# Recognition of a Nocardia S1 motif protein by a helical minibinder

The target was an S1 motif domain-containing protein from Nocardia, and the sequence used may represent one domain of it. Its binding site consisted of strands and adjoining loops that presented small hydrophobic side chains, exposed backbone and a run of charged residues.

Target sequence: MSRTIRIPAAELADHVGESVVGYGTLTQAGVVQPGGDLVVAVFGVETNRREKSFTPGQLVELEVTE

The starting binder, a design of 86 residues with three helices, had this sequence: MSPEELEEKKNAAIAKEIAALIGAKTLAIVKENPGLSEEEVYNIFKDLSEPEVEKRAGNGDKRDIQALAQFRFQIMYKNYKKRLAQ

All complexes described here were computer models, and all binding outcomes were predicted rather than measured.

In the starting complex, binder helix 3 lay across the strands. Its L68 and F71 met at target V40, its Q70 and Q74 hydrogen-bonded to the backbone around target Q33, and its D64 and R72 engaged target S53 and E51, respectively. Helix 2 rested against target Q33 and P34, while helix 1 faced target R49, R50 and E51.

Each variant was made from the working design, meaning the best binder up to that point, and compared with it. Substitutions always refer to the binder.

## Helices 1 and 2 and the target's proline loop

The binder carrying K10M/N43Y was predicted to outperform the starting design in binding the target. Binder position 10 had no steady target contact as either lysine or methionine. At position 43, tyrosine lay against target P34 as asparagine had, and the neighbouring binder residue Y42 now reached that proline too. Aromatic rings pack well against proline, which offered a plausible explanation, although neither substitution was tested alone. This variant became the working design.

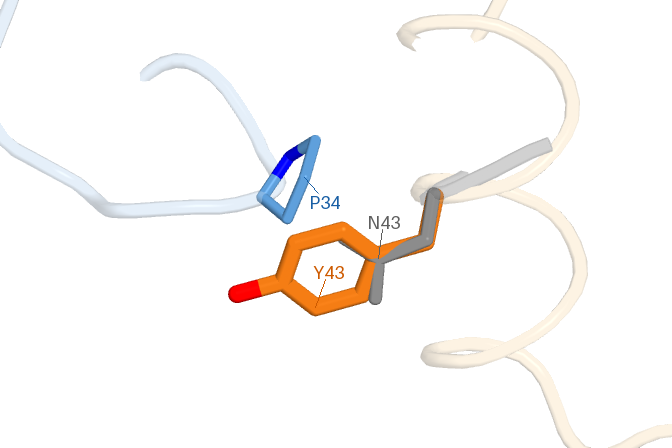
N43Y beside target P34, with the old side chain in gray, the new one in orange and the target residue in blue. The close-ups each come from a single predicted structure, whose polar contacts are dashed; the text follows the consensus of the predictions, so the two can differ.

Grafting V30A onto the working design left its predicted grip on the target about the same. Neither side chain at this helix 1 position had a steady partner on the target. Binder Y42 lost its contact with target P34, suggesting that this contact alone counted for little. The substitution was not kept.

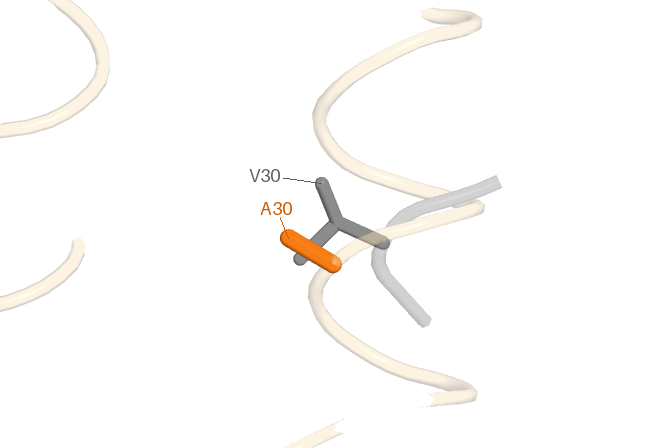
V30A, with no target residue close enough to be drawn.

## Helix 3 and the strand surface

Judged against the working design, K9Q/F71T conferred greatly diminished predicted binding. Binder K9 had only grazed target T47 and R49, whereas F71 had covered target Q28, A29, G30 and V40. The variant could not be placed on the target with confidence, so its contacts were unknown. Replacing a broad ring with a small polar side chain seemed the likelier cause, but K9Q may have contributed.

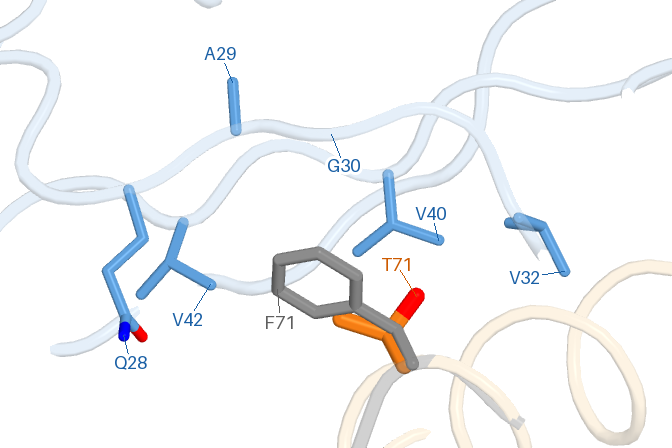
F71T, laid onto the earlier design's pose, near target Q28, A29, G30 and V40.

Once Q74I was introduced, the binder was predicted to hold the target more loosely. Glutamine had hydrogen-bonded to the backbone of target V31 and Q33 and packed against target V32 and Q33. Isoleucine only brushed target Q33. Exposed backbone calls for a hydrogen-bonding partner, a role that an amide can fill and a hydrocarbon cannot, and this probably accounted for the loss. Binder Q74 was retained.

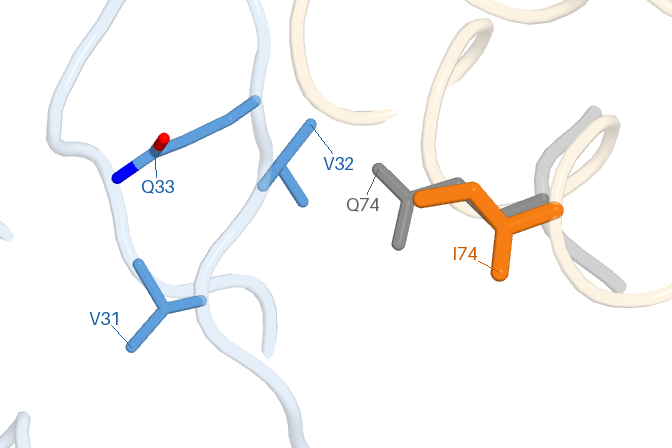
Q74I beside target V31, V32 and Q33.

The predicted outcome of F71R was a greatly destabilized complex. Phenylalanine's packing over target Q28, A29, G30 and V40 gave way to a model with no reliable binding arrangement. Alanine and glycine leave a shallow surface on which a ring can lie, and a charged arginine would presumably be costly to bury there. This single substitution showed that a change at binder position 71 was enough to disrupt the modelled complex.

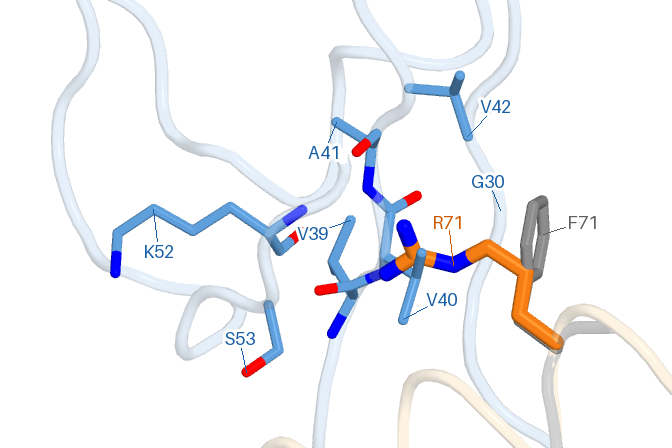
F71R, laid onto the earlier design's pose, with target residues including G30, V40, V42 and K52.

The binder carrying Y43L/L68I roughly matched the working design in predicted binding. Leucine at position 43 still lay against target P34, though binder Y42 no longer did. Isoleucine at position 68 kept target V40 and E51 but lost target K52, and binder R63 gained a hydrogen bond to target S53. Both positions appeared to accept another hydrophobic side chain, although opposing effects could have cancelled. The pair was not carried forward.

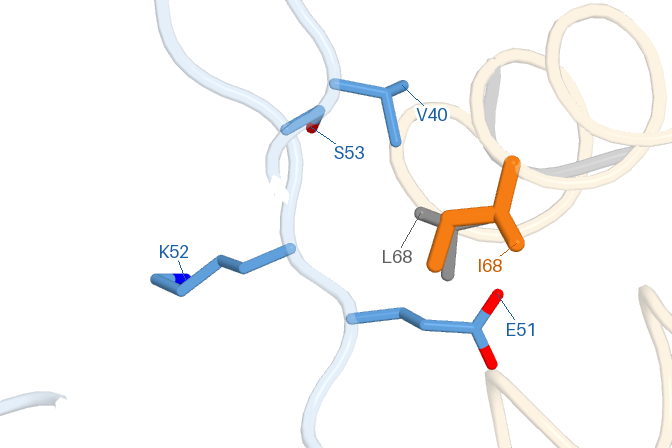
L68I beside target V40, E51, K52 and S53.

Grafting A67H/F71Q onto the working design greatly loosened its predicted grip. Binder A67 had rested on target L38, and F71 on the patch around target G30, but no dependable pose emerged for the variant. The result agreed with the other polar replacements of binder F71. Histidine might also have crowded target L38, a possibility that this pairing could not resolve.

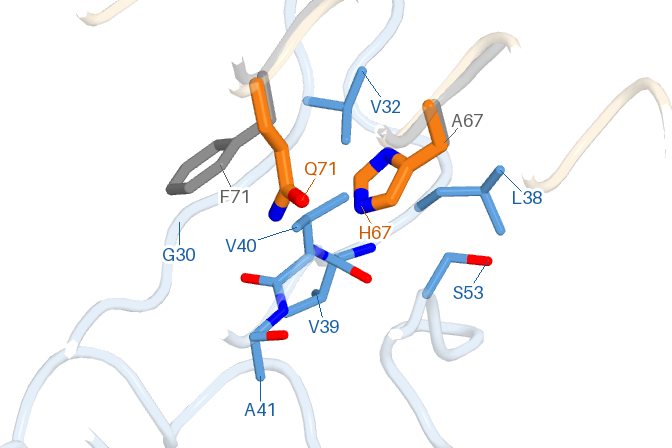
A67H/F71Q, laid onto the earlier design's pose, with target residues including G30, V32, L38 and V40.

## Helix 3 and the target's charged strand

Judged against the working design, D64E conferred improved predicted binding. Aspartate had hydrogen-bonded to both the backbone and the side chain of target S53. Glutamate preserved those bonds and also packed against the serine. Its extra methylene group apparently allowed a closer fit without a change in charge, and D64E joined the working design.

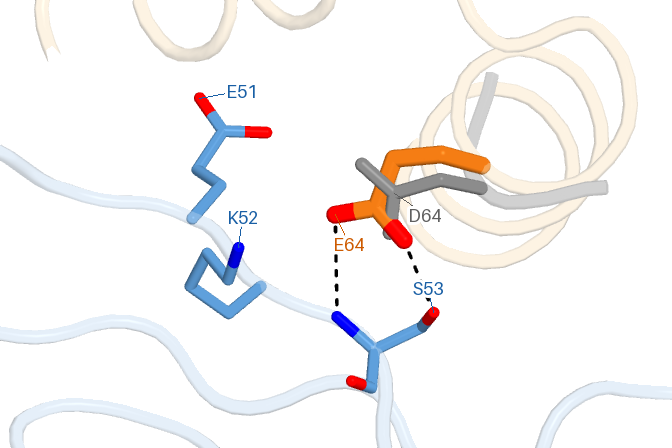
D64E beside target E51, K52 and S53.

With N79D in place, the binder was expected to bind much as before. Neither asparagine nor aspartate at this point on helix 3 touched the target steadily, so the new charge had no evident partner. Binder Y42 again lost contact with target P34 at no clear cost. The substitution was set aside.

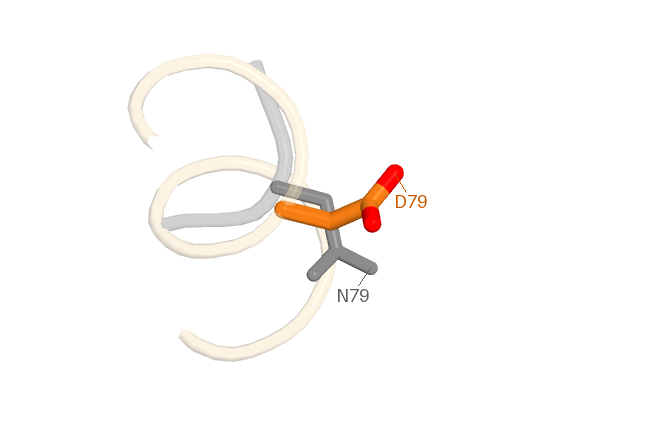
N79D, with no target residue near enough to appear.

The computed outcome of R72W was a strong destabilization of the complex. Arginine had formed a salt bridge with target E51, despite lying near the like charge of target R49. Tryptophan packed against target Q28, V42 and E51 and hydrogen-bonded to that glutamate. Elsewhere, binder K9 gained a hydrogen bond to the backbone of target T47, while packing was lost between binder E8 and target R50 and between binder L68 and target K52. The new contacts seemingly could not repay the lost charge pair and the disturbed packing nearby, and arginine stayed.

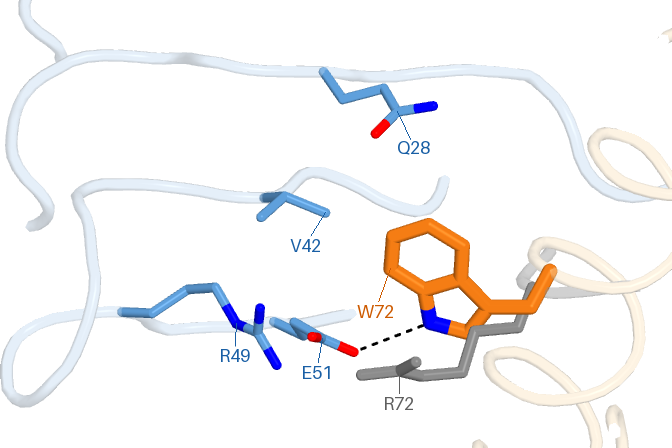
R72W among target Q28, V42, R49 and E51.

The binder carrying L68K was predicted to underperform the working design by a wide margin. Leucine had spanned target V40, E51 and K52, whereas lysine engaged only target E51, through packing and a backbone hydrogen bond. Binder E64 lost its packing and backbone bond at target S53, and binder Y42 lost target P34, although binder E8 gained a salt bridge to target K52. A charge at this hydrophobic position probably unsettled the surrounding interface, in contrast to the isoleucine tolerated earlier.

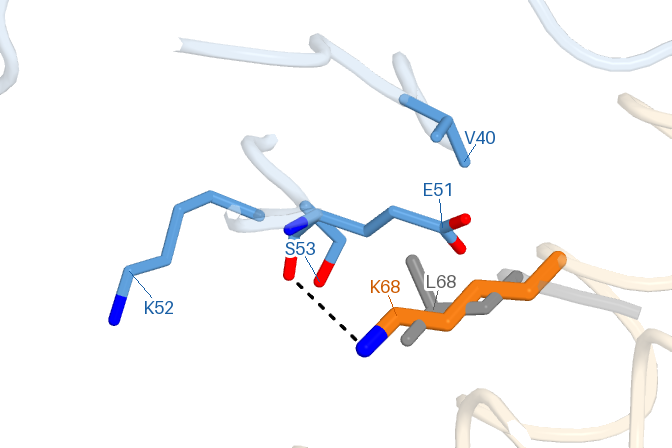
L68K beside target V40, E51, K52 and S53.

## The helix 1 edge and the surrounding scaffold

Grafting E5L onto the working design improved its predicted grip. Binder E5 had formed a salt bridge with target R50 in the starting complex, but by this stage it had no steady contact. Leucine packed against that arginine, and binder K9 regained a hydrogen bond to the backbone of target R49. Arginine offers a hydrocarbon stem as well as a charged tip, which may explain why a nonpolar neighbour suited it. E5L was carried forward.

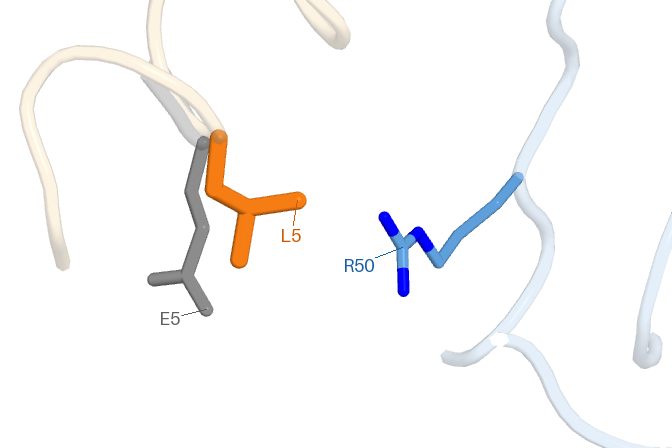
E5L beside target R50.

Judged against this updated working design, N79D again conferred no appreciable change in predicted binding. Both side chains still lacked a steady target contact, and asparagine was retained.

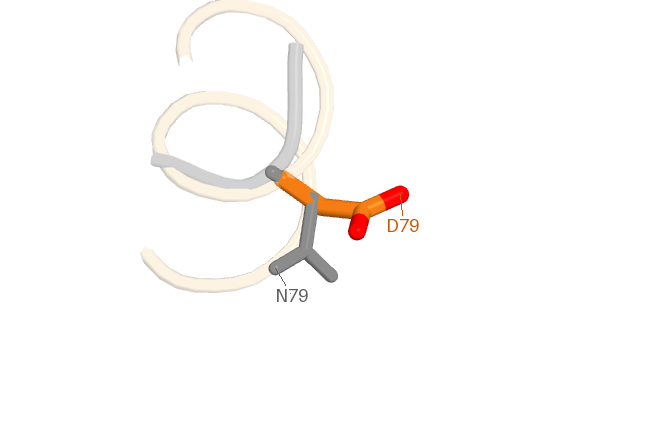
N79D, with no target residue within drawing distance.

Once K81L was introduced, the binder was predicted to bind about as well as before. Neither lysine nor leucine at this helix 3 position engaged the target, so the added hydrophobic surface presumably had nothing there to cover. It was not kept.

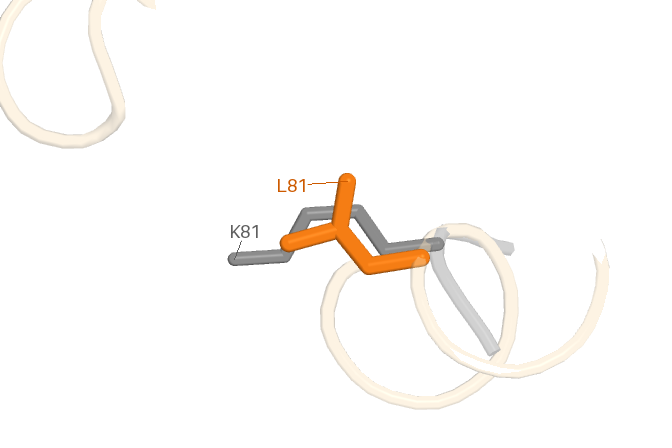
K81L, with no target residue close enough to be shown.

The predicted outcome of K16A/G35E was a complex of essentially unchanged stability. Binder positions 16, in helix 1, and 35, in a loop, had no steady target contact before or after. The shift toward negative charge apparently mattered little at these sites, and the pair was set aside.

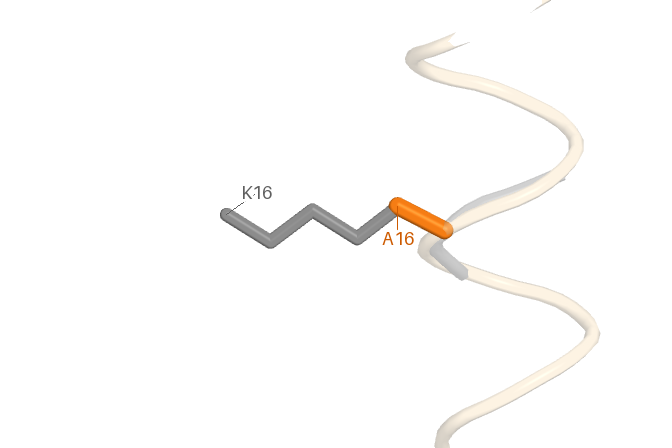
K16A, with no target residue near enough to be drawn.

The binder carrying P51K/G60L fell far short of the working design in predicted binding. Neither binder P51, in helix 2, nor binder G60, in a loop, had made steady contact with the target, and the variant's placement was uncertain. The contacts therefore did not explain the result. Proline and glycine have unusual backbone preferences, so either replacement might have altered the fold that presented the binding surface.

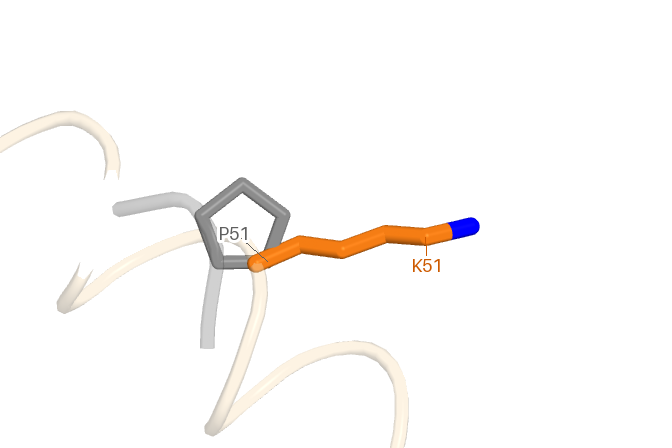
P51K, laid onto the earlier design's pose, with no target residue close enough to be drawn.

Grafting E8Q onto the working design loosened its predicted grip. Glutamate had packed against target R50 and K52 and formed a salt bridge with the arginine. Glutamine kept only the contact with target K52. Because the two side chains are nearly the same size, the lost charge was the likely cause, and binder E8 remained.

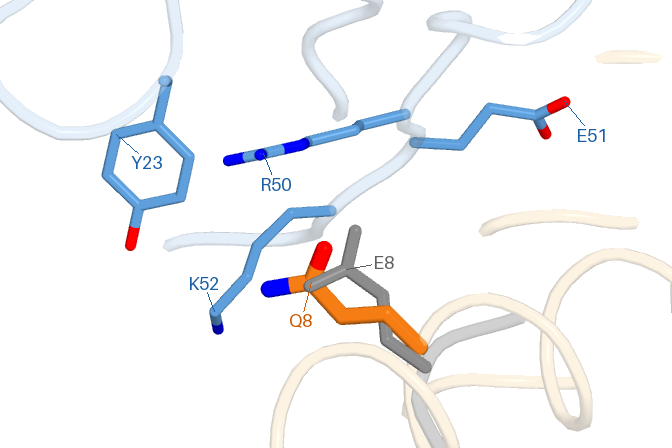
E8Q with target Y23, R50, E51 and K52.

Judged against the working design, S49A made little difference to predicted binding. Neither serine nor alanine at this helix 2 position had a lasting target contact, and the substitution was not adopted.

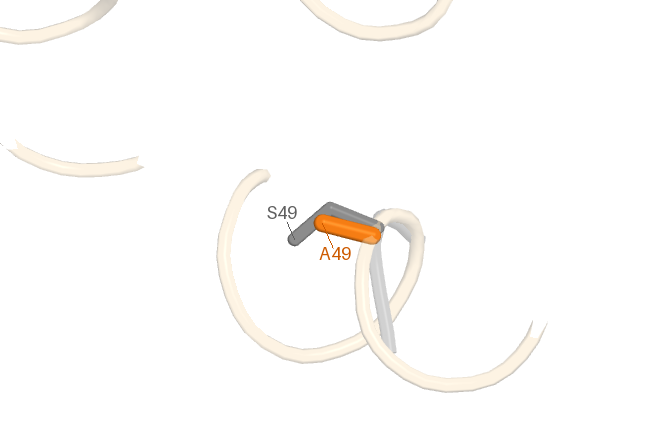
S49A, with no target residue near enough to appear.

With A24P/K31R in place, the binder was expected to hold the target much as before. Both helix 1 positions lacked steady target contacts in either form. Proline can disrupt a helix, but no penalty was apparent for this pair. The working design stayed as it was.

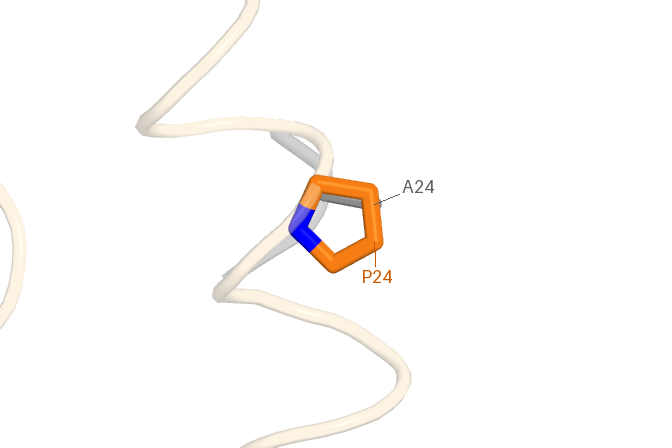
A24P, with no target residue within drawing distance.

## The interface as a whole

The best design overall carried E5L/K10M/N43Y/D64E. It was predicted to bind far better than the starting design, and its interface was modelled with confidence.

Final sequence: MSPELLEEKMNAAIAKEIAALIGAKTLAIVKENPGLSEEEVYYIFKDLSEPEVEKRAGNGDKREIQALAQFRFQIMYKNYKKRLAQ

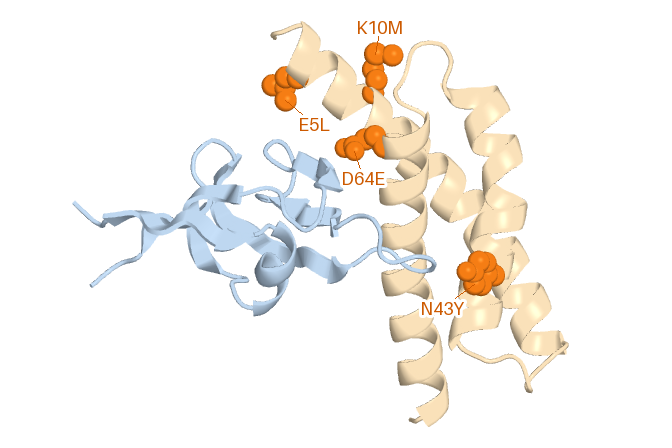
The whole final complex, with the target in pale blue, the binder in pale orange and the side chains that differ from the start as orange spheres.

The predictions favored a hydrophobic centre on binder helix 3, with F71 over target Q28, A29, G30 and V40, and an aliphatic residue such as L68 beside it. Around that centre they favored matched polar groups: binder Q74 for the backbone of target V31 and Q33, binder R72 for target E51, and glutamate over aspartate at binder position 64 for target S53. Binder Q70 also bonded to the backbone of target Q33, though it was never varied.

At the edges, the models favored meeting target R50 with both a negative charge at binder position 8 and a leucine at position 5. Binder Y42, Y43 and K46 covered target P34, although the benefit of N43Y was never separated from K10M, and leucine appeared acceptable at position 43.

The predictions argued against polar or charged replacements for binder F71, lysine at position 68, neutralizing E8, and trading the polar interactions of R72 or Q74 for hydrophobic bulk. Most substitutions away from the interface gained nothing, and replacing binder P51 and G60 together carried a large predicted cost.